Point mutations in a minibinder against a cysteine-rich CPCC domain protein

The starting design was an 85-residue minibinder that lay with two helices against a cysteine-rich CPCC domain-containing protein from Hyphomonadaceae. All the structures and binding effects here were computed, so however plausible they look, they remain predictions.

Target sequence: MFKRSTCQCCRLPTLLSSDGFEPCTVCGWDDTRLEDGLTPETAREHLLQNGPANQTAETALSNPARMELIAYAMSVLNGHEKLDSALLESLLLADEMAQDF

Starting binder: HREREIARINAELKRLKMRKLGKYMRVHNLFQQIAAIERAGGDSSGGRARIAQLDNEISALYKQVIAIKKRIRILRERLRALQSQ

A model of the two together, with the target as the first chain:
């Protein structure tokens, strides 16, 4: 089965490629943060405390697929759910299909 | 003149976004087909071969999506530059 690359920050298989082209759609991590001195571990701590940096109330209200993706991802990261790769993939895909509209 | 170029970029962005959406919809369909094979006992040699074929198609589609996303980024950067003049 096709397998996404794992994000260094959230540790979820969210990335279409390993080349660092785009930020993780769940947590916003990209490799330019290393050049700024931010570690994945520090970024994950912020993610667990504050939720994803790239989410706003306006975005959440206008994108139910995004809300579902983030809620599931955070439940996995907080240990409330075990990662189901097929479910995560379906949520990532639904979010991607909704983003441009 | 500048307004014409902005309109051209917006039209191309719309076309690229629609193409990207079509590829994501195909990927969704392919994942549904894989799930159906797995539910029907996909451990057979025919089921495994079919799943491998579908996985290869998904991988190719995602590579095309990445290429589209990169072009969209370039056009968005150009649009911002034109709109800030």
């Amino acid at each position: 089965m096709f397998k996404r690359s794992t994000c260094q920050c959230c540790r979820l298989p969210t990335l279409l490629s390993s080349d660092g082209f785009e930020p993780c759609t769940v947590c916003g991590w990209d490799d330019t943060r290393l050049e700024d001195g931010l570690t994945p571990e520090t970024a994950r701590e912020h993610l667990l405390q504050n939720g994803p940096a790239n989410q706003t109330a306006e975005t959440a209200l206008s994108n139910p697929a995004r809300m579902e993706l983030i809620a599931y991802a955070m439940s996995v990261l907080n240990g409330h759910e075990k990662l189901d790769s097929a479910l995560l993939e379906s949520l990532l895909l639904a979010d991607e299909m909704a983003q441009d509209f | 003149h500048r307004e014409r170029e902005i309109a051209r970029i917006n039209a191309e962005l719309k076309r690229l976004k629609m193409r990207k959406l079509g590829k994501y919809m195909r990927v969704h369909n392919l994942f549904q087909q894989i799930a159906a094979i797995e539910r029907a006992g996909g451990d057979s040699s025919g089921g495994r071969a079919r799943i491998a074929q579908l996985d290869n198609e998904i991988s190719a589609l995602y590579k095309q999506v990445i290429a589209i996303k990169k072009r969209i980024r370039i056009l968005r950067e150009r649009l911002r530059a034109l709109q800030s003049q």

The binder's first helix ran along the target's C-terminal helix and tail. Binder Y24, V27 and H28 gathered around target L93, binder F31 met target E89, and binder K17, M18, K20 and L21 lay along target M97, D100 and F101. The second helix faced the target's N-terminal loops. There, binder Y62 touched target F2 and L16 and hydrogen-bonded to target E89, while binder I66, K69, K70 and R73 followed the target stretch from L16 to E22. Each candidate was made from the best design so far and compared with it.

1. The predicted effect of V27Y on binding was negative. In the first helix, valine had rested against target L93, whereas tyrosine reached to target E89 and hydrogen-bonded with it. Meanwhile binder H28 lost target L93 and binder F31 lost target E89. The larger ring probably disturbed its neighbours more than the new bond could repay, and V27 stayed.

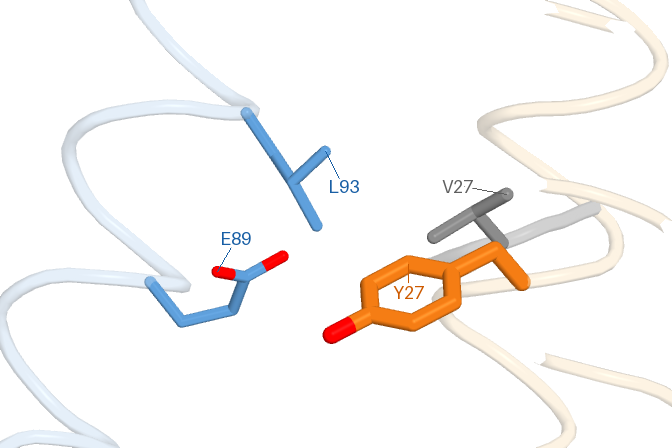
V27Y near target E89 and L93, with the old side chain in gray, the new one in orange and target residues in blue. Dashes in these pictures mark polar contacts in a single prediction; only those that persist from model to model count as bonds in the text.

2. With I66H, the binder's engagement with the target was expected to be about preserved. Histidine kept the isoleucine's contact with target L16, added target S17 and hydrogen-bonded to target D19, but binder K69 packed less against target F21 and E22. Those gains and losses may have cancelled. The mutation was not carried forward.

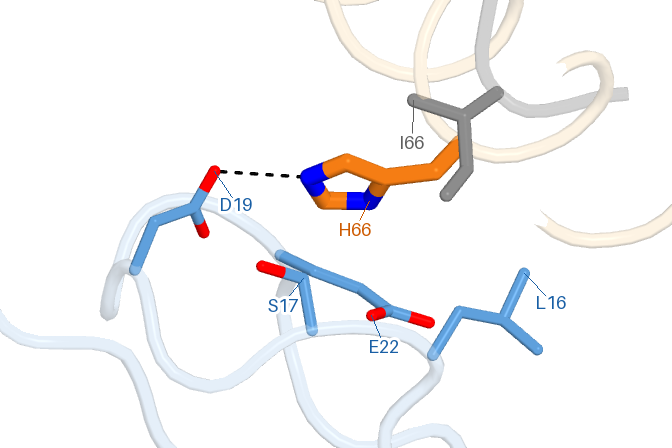
I66H with target L16, S17, D19 and E22.

3. When introduced together, M18E/R76K had little effect on predicted binding. Binder M18 had leaned on target F101, and glutamate gave that up, while position 76 had no lasting contact as either arginine or lysine. The methionine contact therefore seemed dispensable, although it was not tested alone. Neither mutation was kept.

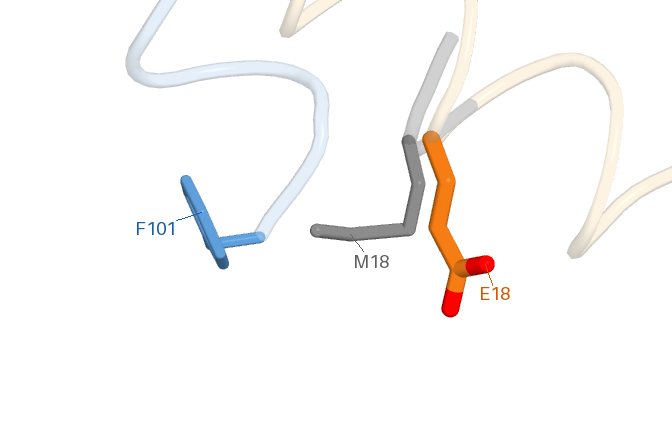
M18E beside target F101.

4. The modelled effect of I58V on binding was roughly neutral. This second-helix isoleucine only grazed target F2, and the shorter valine made no consistent contact, though binder I66 picked up target F21. Position 58 apparently sat too far out for one methylene group to matter, and it remained isoleucine.

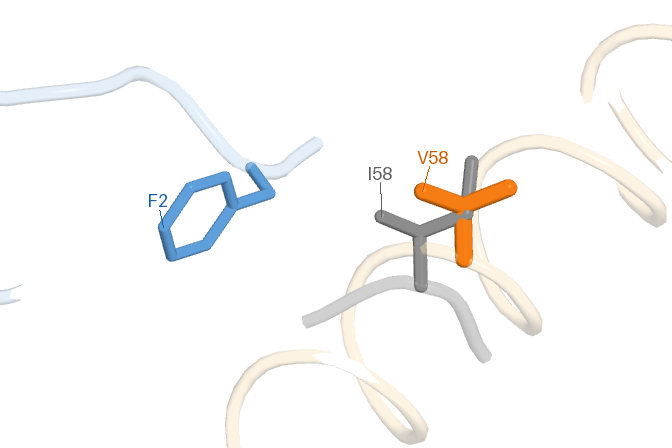
I58V beside target F2.

5. Once the binder took on K17F, its predicted engagement with the target was enhanced. Lysine had touched only target D100, whereas phenylalanine lay across Q99, D100 and F101 at the end of the target chain. Binder L13 and K14 also met target F101, in place of binder M18 and L21, and binder K20 lost its salt bridge to target D100. A broad ring plausibly gave the target's terminal phenylalanine a better surface to settle against than a flexible, charged chain had. This became the best design so far.

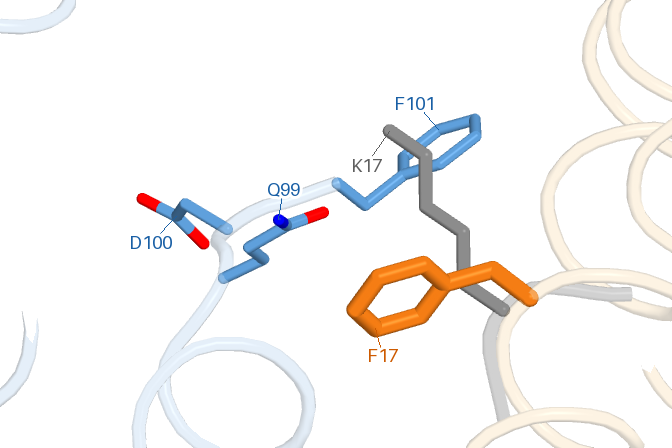
K17F with target Q99, D100 and F101.

6. Introducing Y24Q/M25F impaired predicted binding. In the middle of the first helix, glutamine still touched target L93 and M97 but lost the tyrosine's packing and hydrogen bond with target E96. Phenylalanine at 25 rested on target M97, which methionine had only brushed, and binder H28 lost its contact with that residue. Removing the tyrosine ring was a reasonable suspect, but the two mutations could not be separated. Both were dropped.

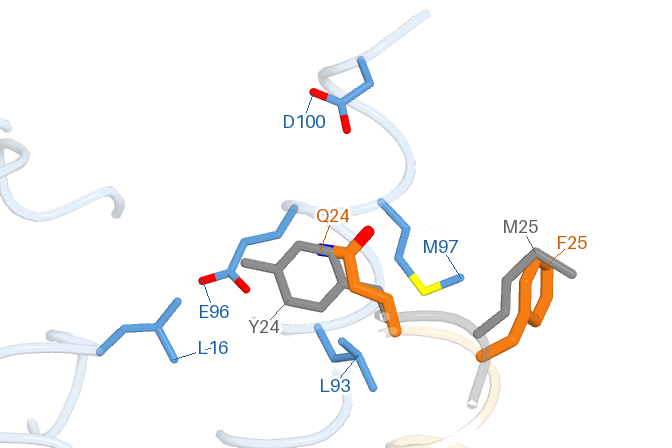
Y24Q/M25F with target L16, L93, E96, M97 and D100.

7. The computed effect of V27F on binding was strongly negative. Phenylalanine touched target L93 just as valine had, yet further along the helix binder L13 and K14 lost target F101, and binder F17 lost target D100. Together with V27Y, this suggested that an aromatic ring was too bulky here and shifted how the helix sat. Valine was retained.

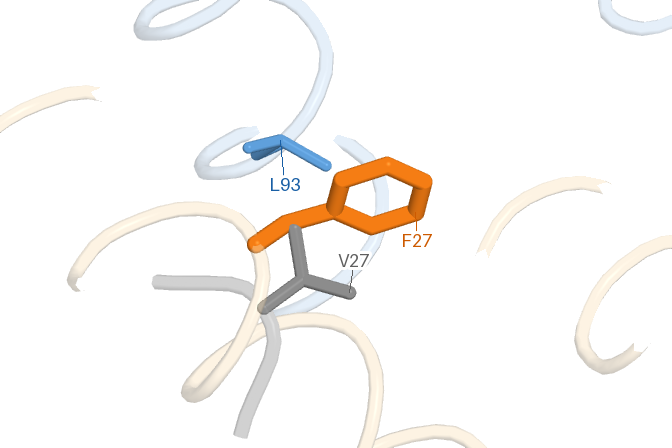
V27F beside target L93.

8. With R73F, the binder was predicted to engage the target better. Arginine, late in the second helix, had hydrogen-bonded to the backbone of target F21, and phenylalanine packed against that residue instead. Binder V65 also gained target L16, and binder I66 gained target S17. Covering an aromatic loop residue with another ring was probably worth more than a hydrogen bond that had to compete with water. R73F joined K17F in the best design so far.

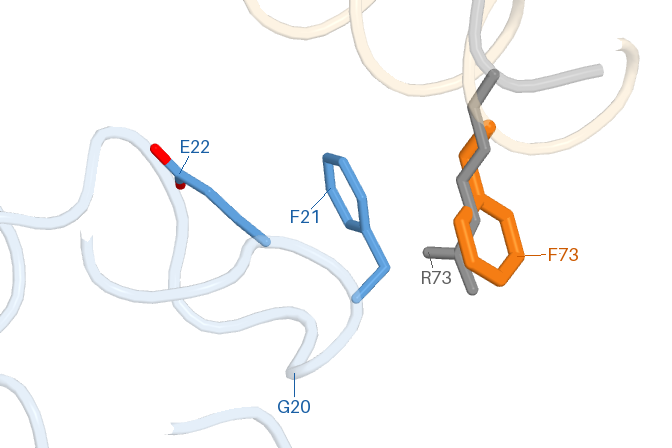
R73F with target G20, F21 and E22.

9. Put into this binder, Y62V/F73V sharply weakened predicted binding. Binder Y62 had packed against target F2, L16 and E89 and hydrogen-bonded to target R4 and E89, and valine kept only the F2 contact. Valine at 73 hardly reached target F21. Both small side chains likely left gaps where rings had been, though their shares of the damage were unknown. The candidate was discarded.

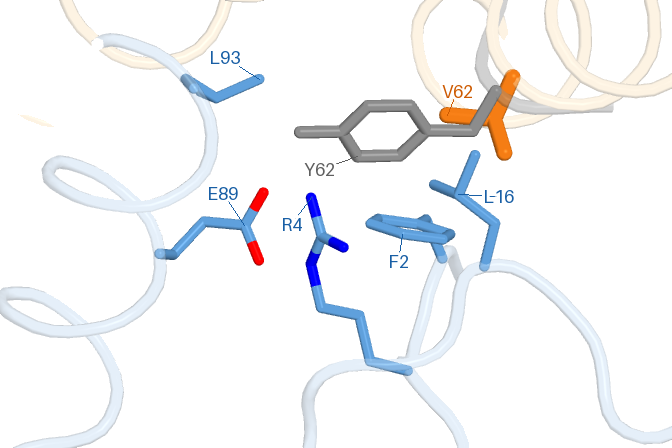
Y62V with target F2, R4, L16, E89 and L93.

10. The predicted effect of S45R/E77R on binding was positive. Neither original residue had a stable contact with the target, and R45 made none either, but R77 formed a salt bridge with target E35. Replacing an acid with a base near that glutamate was the likeliest explanation. Still, both mutations made the binder more positive against an acidic target, and neither was tested alone. Both entered the best design so far.

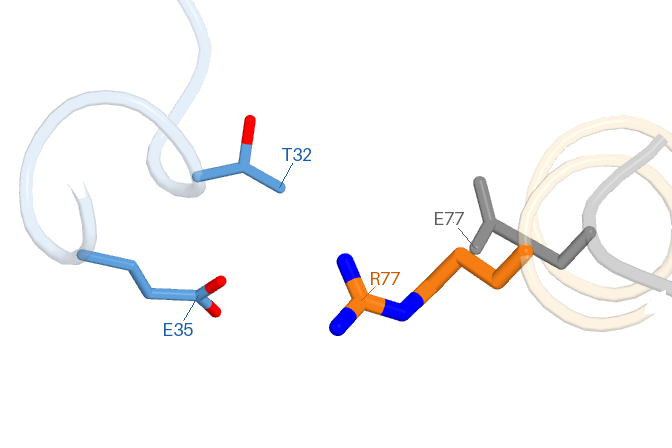
E77R with target T32 and E35.

11. When the binder took on L13D/F31Y, its modelled engagement was largely preserved. Aspartate at 13 touched target F101 as leucine had. Tyrosine at 31 kept target E89 and L93, reached target M1, and hydrogen-bonded to target E89 and the backbone of target F2, while binder Y62 stopped packing on E89. The new bonds may have added little, or an acid beside the target's acidic tail may have offset them. The pair was not adopted.

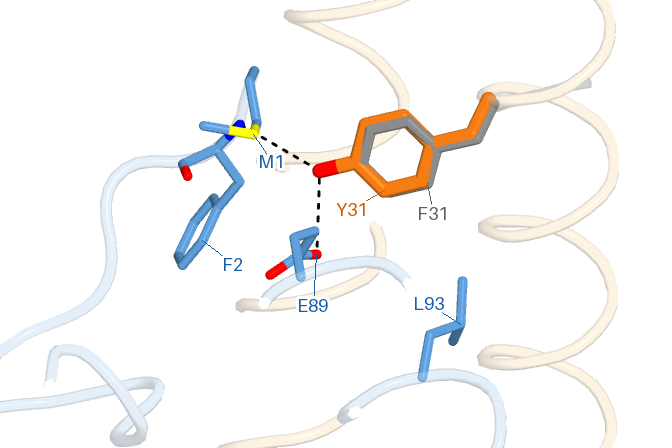
F31Y with target M1, F2, E89 and L93.

12. Introduced together, Y24N/F73R impaired predicted binding. Asparagine touched target L93 and M97 but gave up the tyrosine's contact with target E96. Arginine returned to its hydrogen bond with the backbone of target F21, losing the ring's packing on target F21 and T32. Since candidate 8 had already favored phenylalanine at 73, this result could not establish a separate cost for Y24N. Both rings stayed.

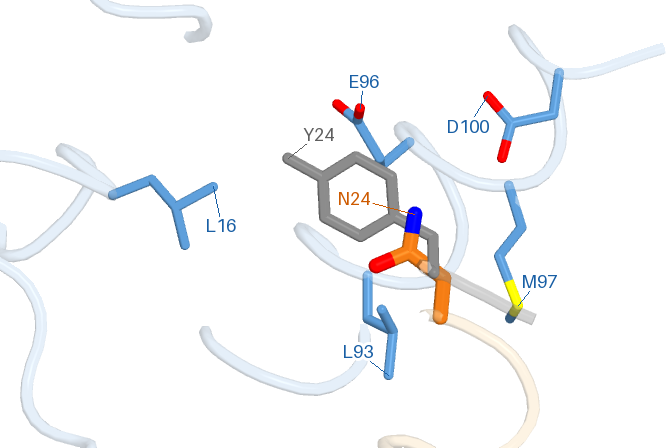
Y24N with target L16, L93, E96, M97 and D100.

13. The effect of Y62Q on binding was computed to be negative. Glutamine still reached target F2 and L16, added target K3, and hydrogen-bonded to the backbones of K3 and L16. However, it lost the tyrosine's links to target R4 and E89, and several first-helix contacts rearranged. Backbone bonds apparently could not replace a ring spanning the target's N-terminal loop and C-terminal helix, so Y62 was kept.

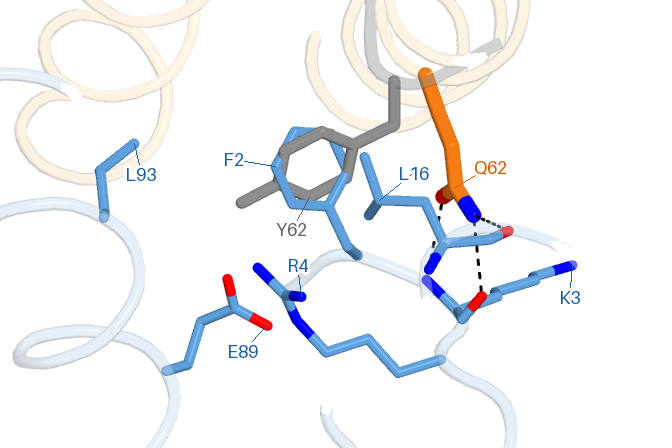
Y62Q with target F2, K3, R4, L16, E89 and L93.

14. With F17L, the binder's engagement was expected to weaken. Leucine held on to target F101 but not Q99 or D100, and F101 went back from binder L13 and K14 to binder M18 and L21. Being hydrophobic did not seem sufficient here, and the ring's flat, wide shape probably mattered too. F17 remained.

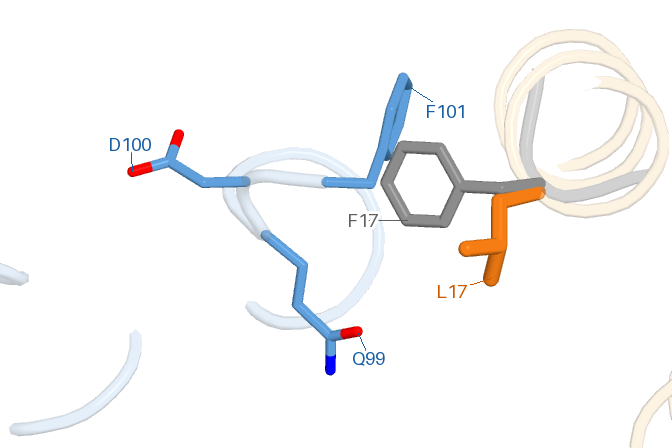
F17L with target Q99, D100 and F101.

15. When placed in this binder, F17K/F73K greatly impaired predicted binding. Lysine at 17 only skimmed target D100, and lysine at 73 traded packing on target F21 and T32 for a hydrogen bond to the F21 backbone. Binder K20 regained its salt bridge with target D100, and binder Y24 its hydrogen bond with target E96. These polar gains apparently fell well short of replacing the aromatic packing, and the pair was rejected.

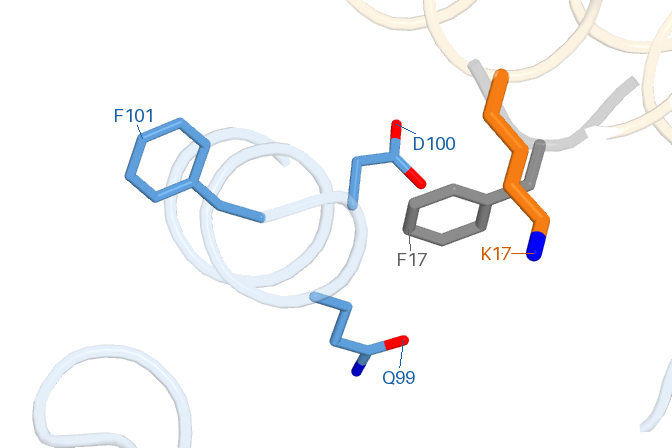
F17K with target Q99, D100 and F101.

16. The predicted effect of F17K alone was negative. Lysine touched target F101 but lost target Q99 and D100, and binder L13 and K14 again let go of F101. The setback was smaller than in candidate 15, which suggested that F73K had carried a cost of its own there. The best design so far kept F17.

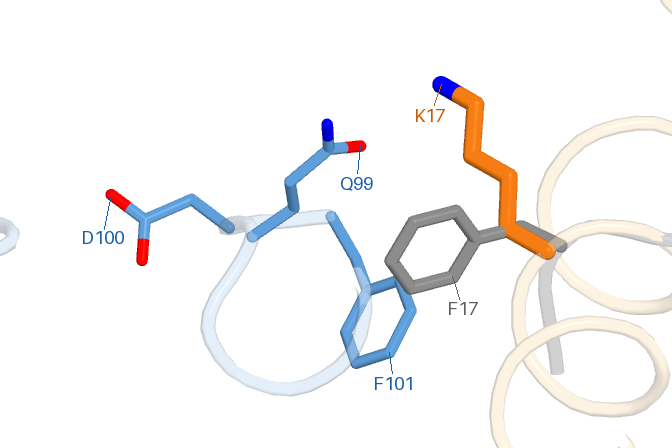
F17K with target Q99, D100 and F101.

17. Once the binder carried I66E, its predicted engagement was severely impaired. Isoleucine had sat against target L16 and S17, but with glutamate the complex could not be placed reliably, so there were no new contacts to interpret. Histidine had been tolerated, which argued against polarity alone as the cause. More likely, a negative charge was unwelcome beside target L16 and near the acidic D19 and E22. I66 stayed.

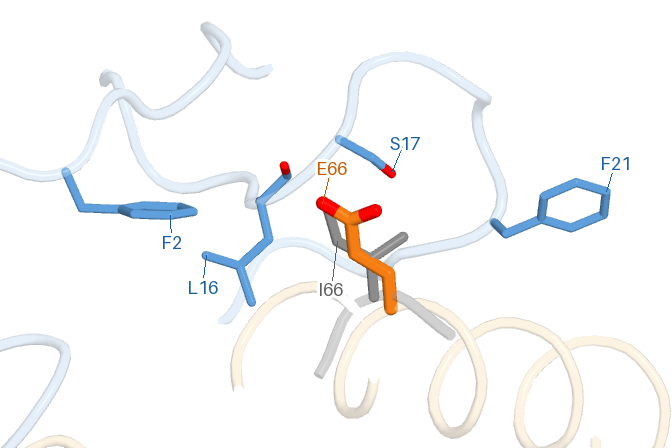
I66E with target F2, L16, S17 and F21.

18. Introducing M25L left predicted binding about where it was. Leucine rested against target M97 just as methionine had, and the surrounding contacts held. A medium-sized hydrophobic side chain seemed to be enough at this first-helix position. The mutation was not carried forward.

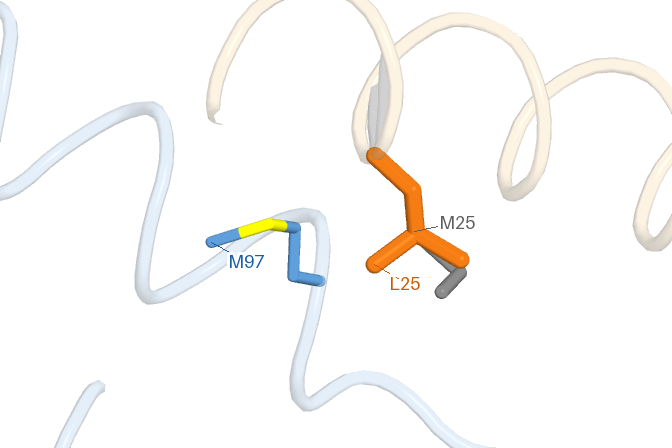
M25L beside target M97.

19. The modelled effect of Y62I on binding was strongly negative. Isoleucine kept target F2 and L16 but lost all the tyrosine's interactions with target R4 and E89. In the first helix, binder M25, V27 and F31 also lost their respective contacts with target M97, L93 and E89. Like valine and glutamine, isoleucine failed to reach E89, suggesting that tyrosine's length and hydroxyl helped seat both helices. Y62 was retained.

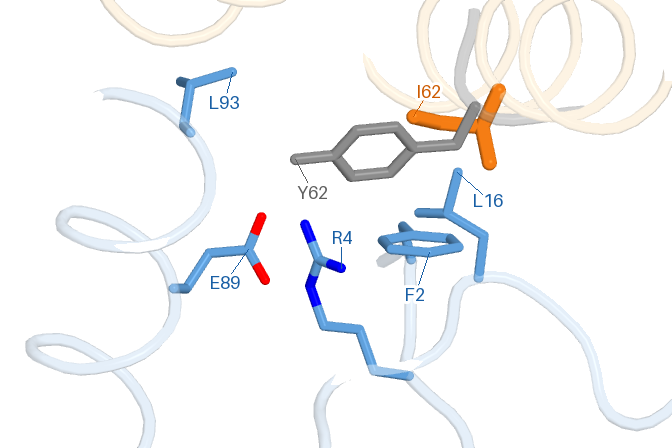
Y62I with target F2, R4, L16, E89 and L93.

The best design overall was candidate 10, which carried K17F/S45R/R73F/E77R. It was predicted to bind far better than the starting design, and its interface was modelled with confidence.

Final binder: HREREIARINAELKRLFMRKLGKYMRVHNLFQQIAAIERAGGDSRGGRARIAQLDNEISALYKQVIAIKKRIFILRRRLRALQSQ

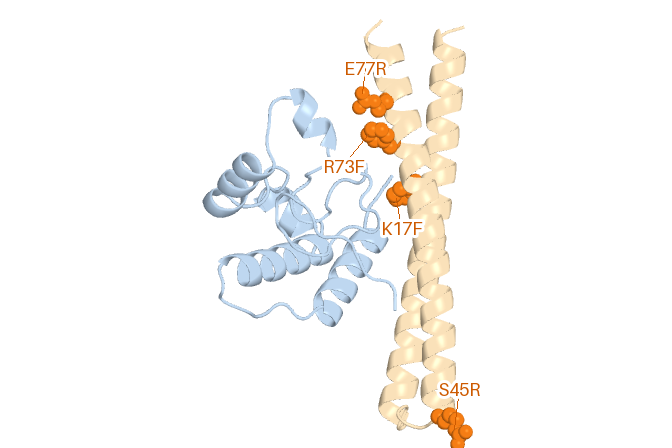
The whole final complex, with the target in pale blue, the binder in pale orange and the side chains that differ from the start as orange spheres.

For this target, the predictions favored aromatic side chains at three binder positions: phenylalanine at 17 against the target's Q99 to F101 tail, tyrosine at 62 linking target F2, R4 and L16 to E89, and phenylalanine at 73 against target F21 and T32. Around target L93 and M97 they favored a small valine at binder 27 and accepted methionine or leucine at 25. Keeping binder Y24 looked prudent, though it was never changed alone. Binder 66 accepted isoleucine or histidine against target L16.

Basic side chains appeared to suit the acidic residues around these patches, with binder K69 paired to target E22 and E96, binder K70 to target D19, and binder R77 to target E35. The evidence for R77 was shared with S45R, and the two lysines were never varied.

The predictions argued against aromatic bulk at binder 27, glutamate at 66, and replacing the rings at 17, 62 or 73 with aliphatic or flexible polar side chains. They gave little reward for extra hydrogen bonds, especially when existing packing was lost to make them.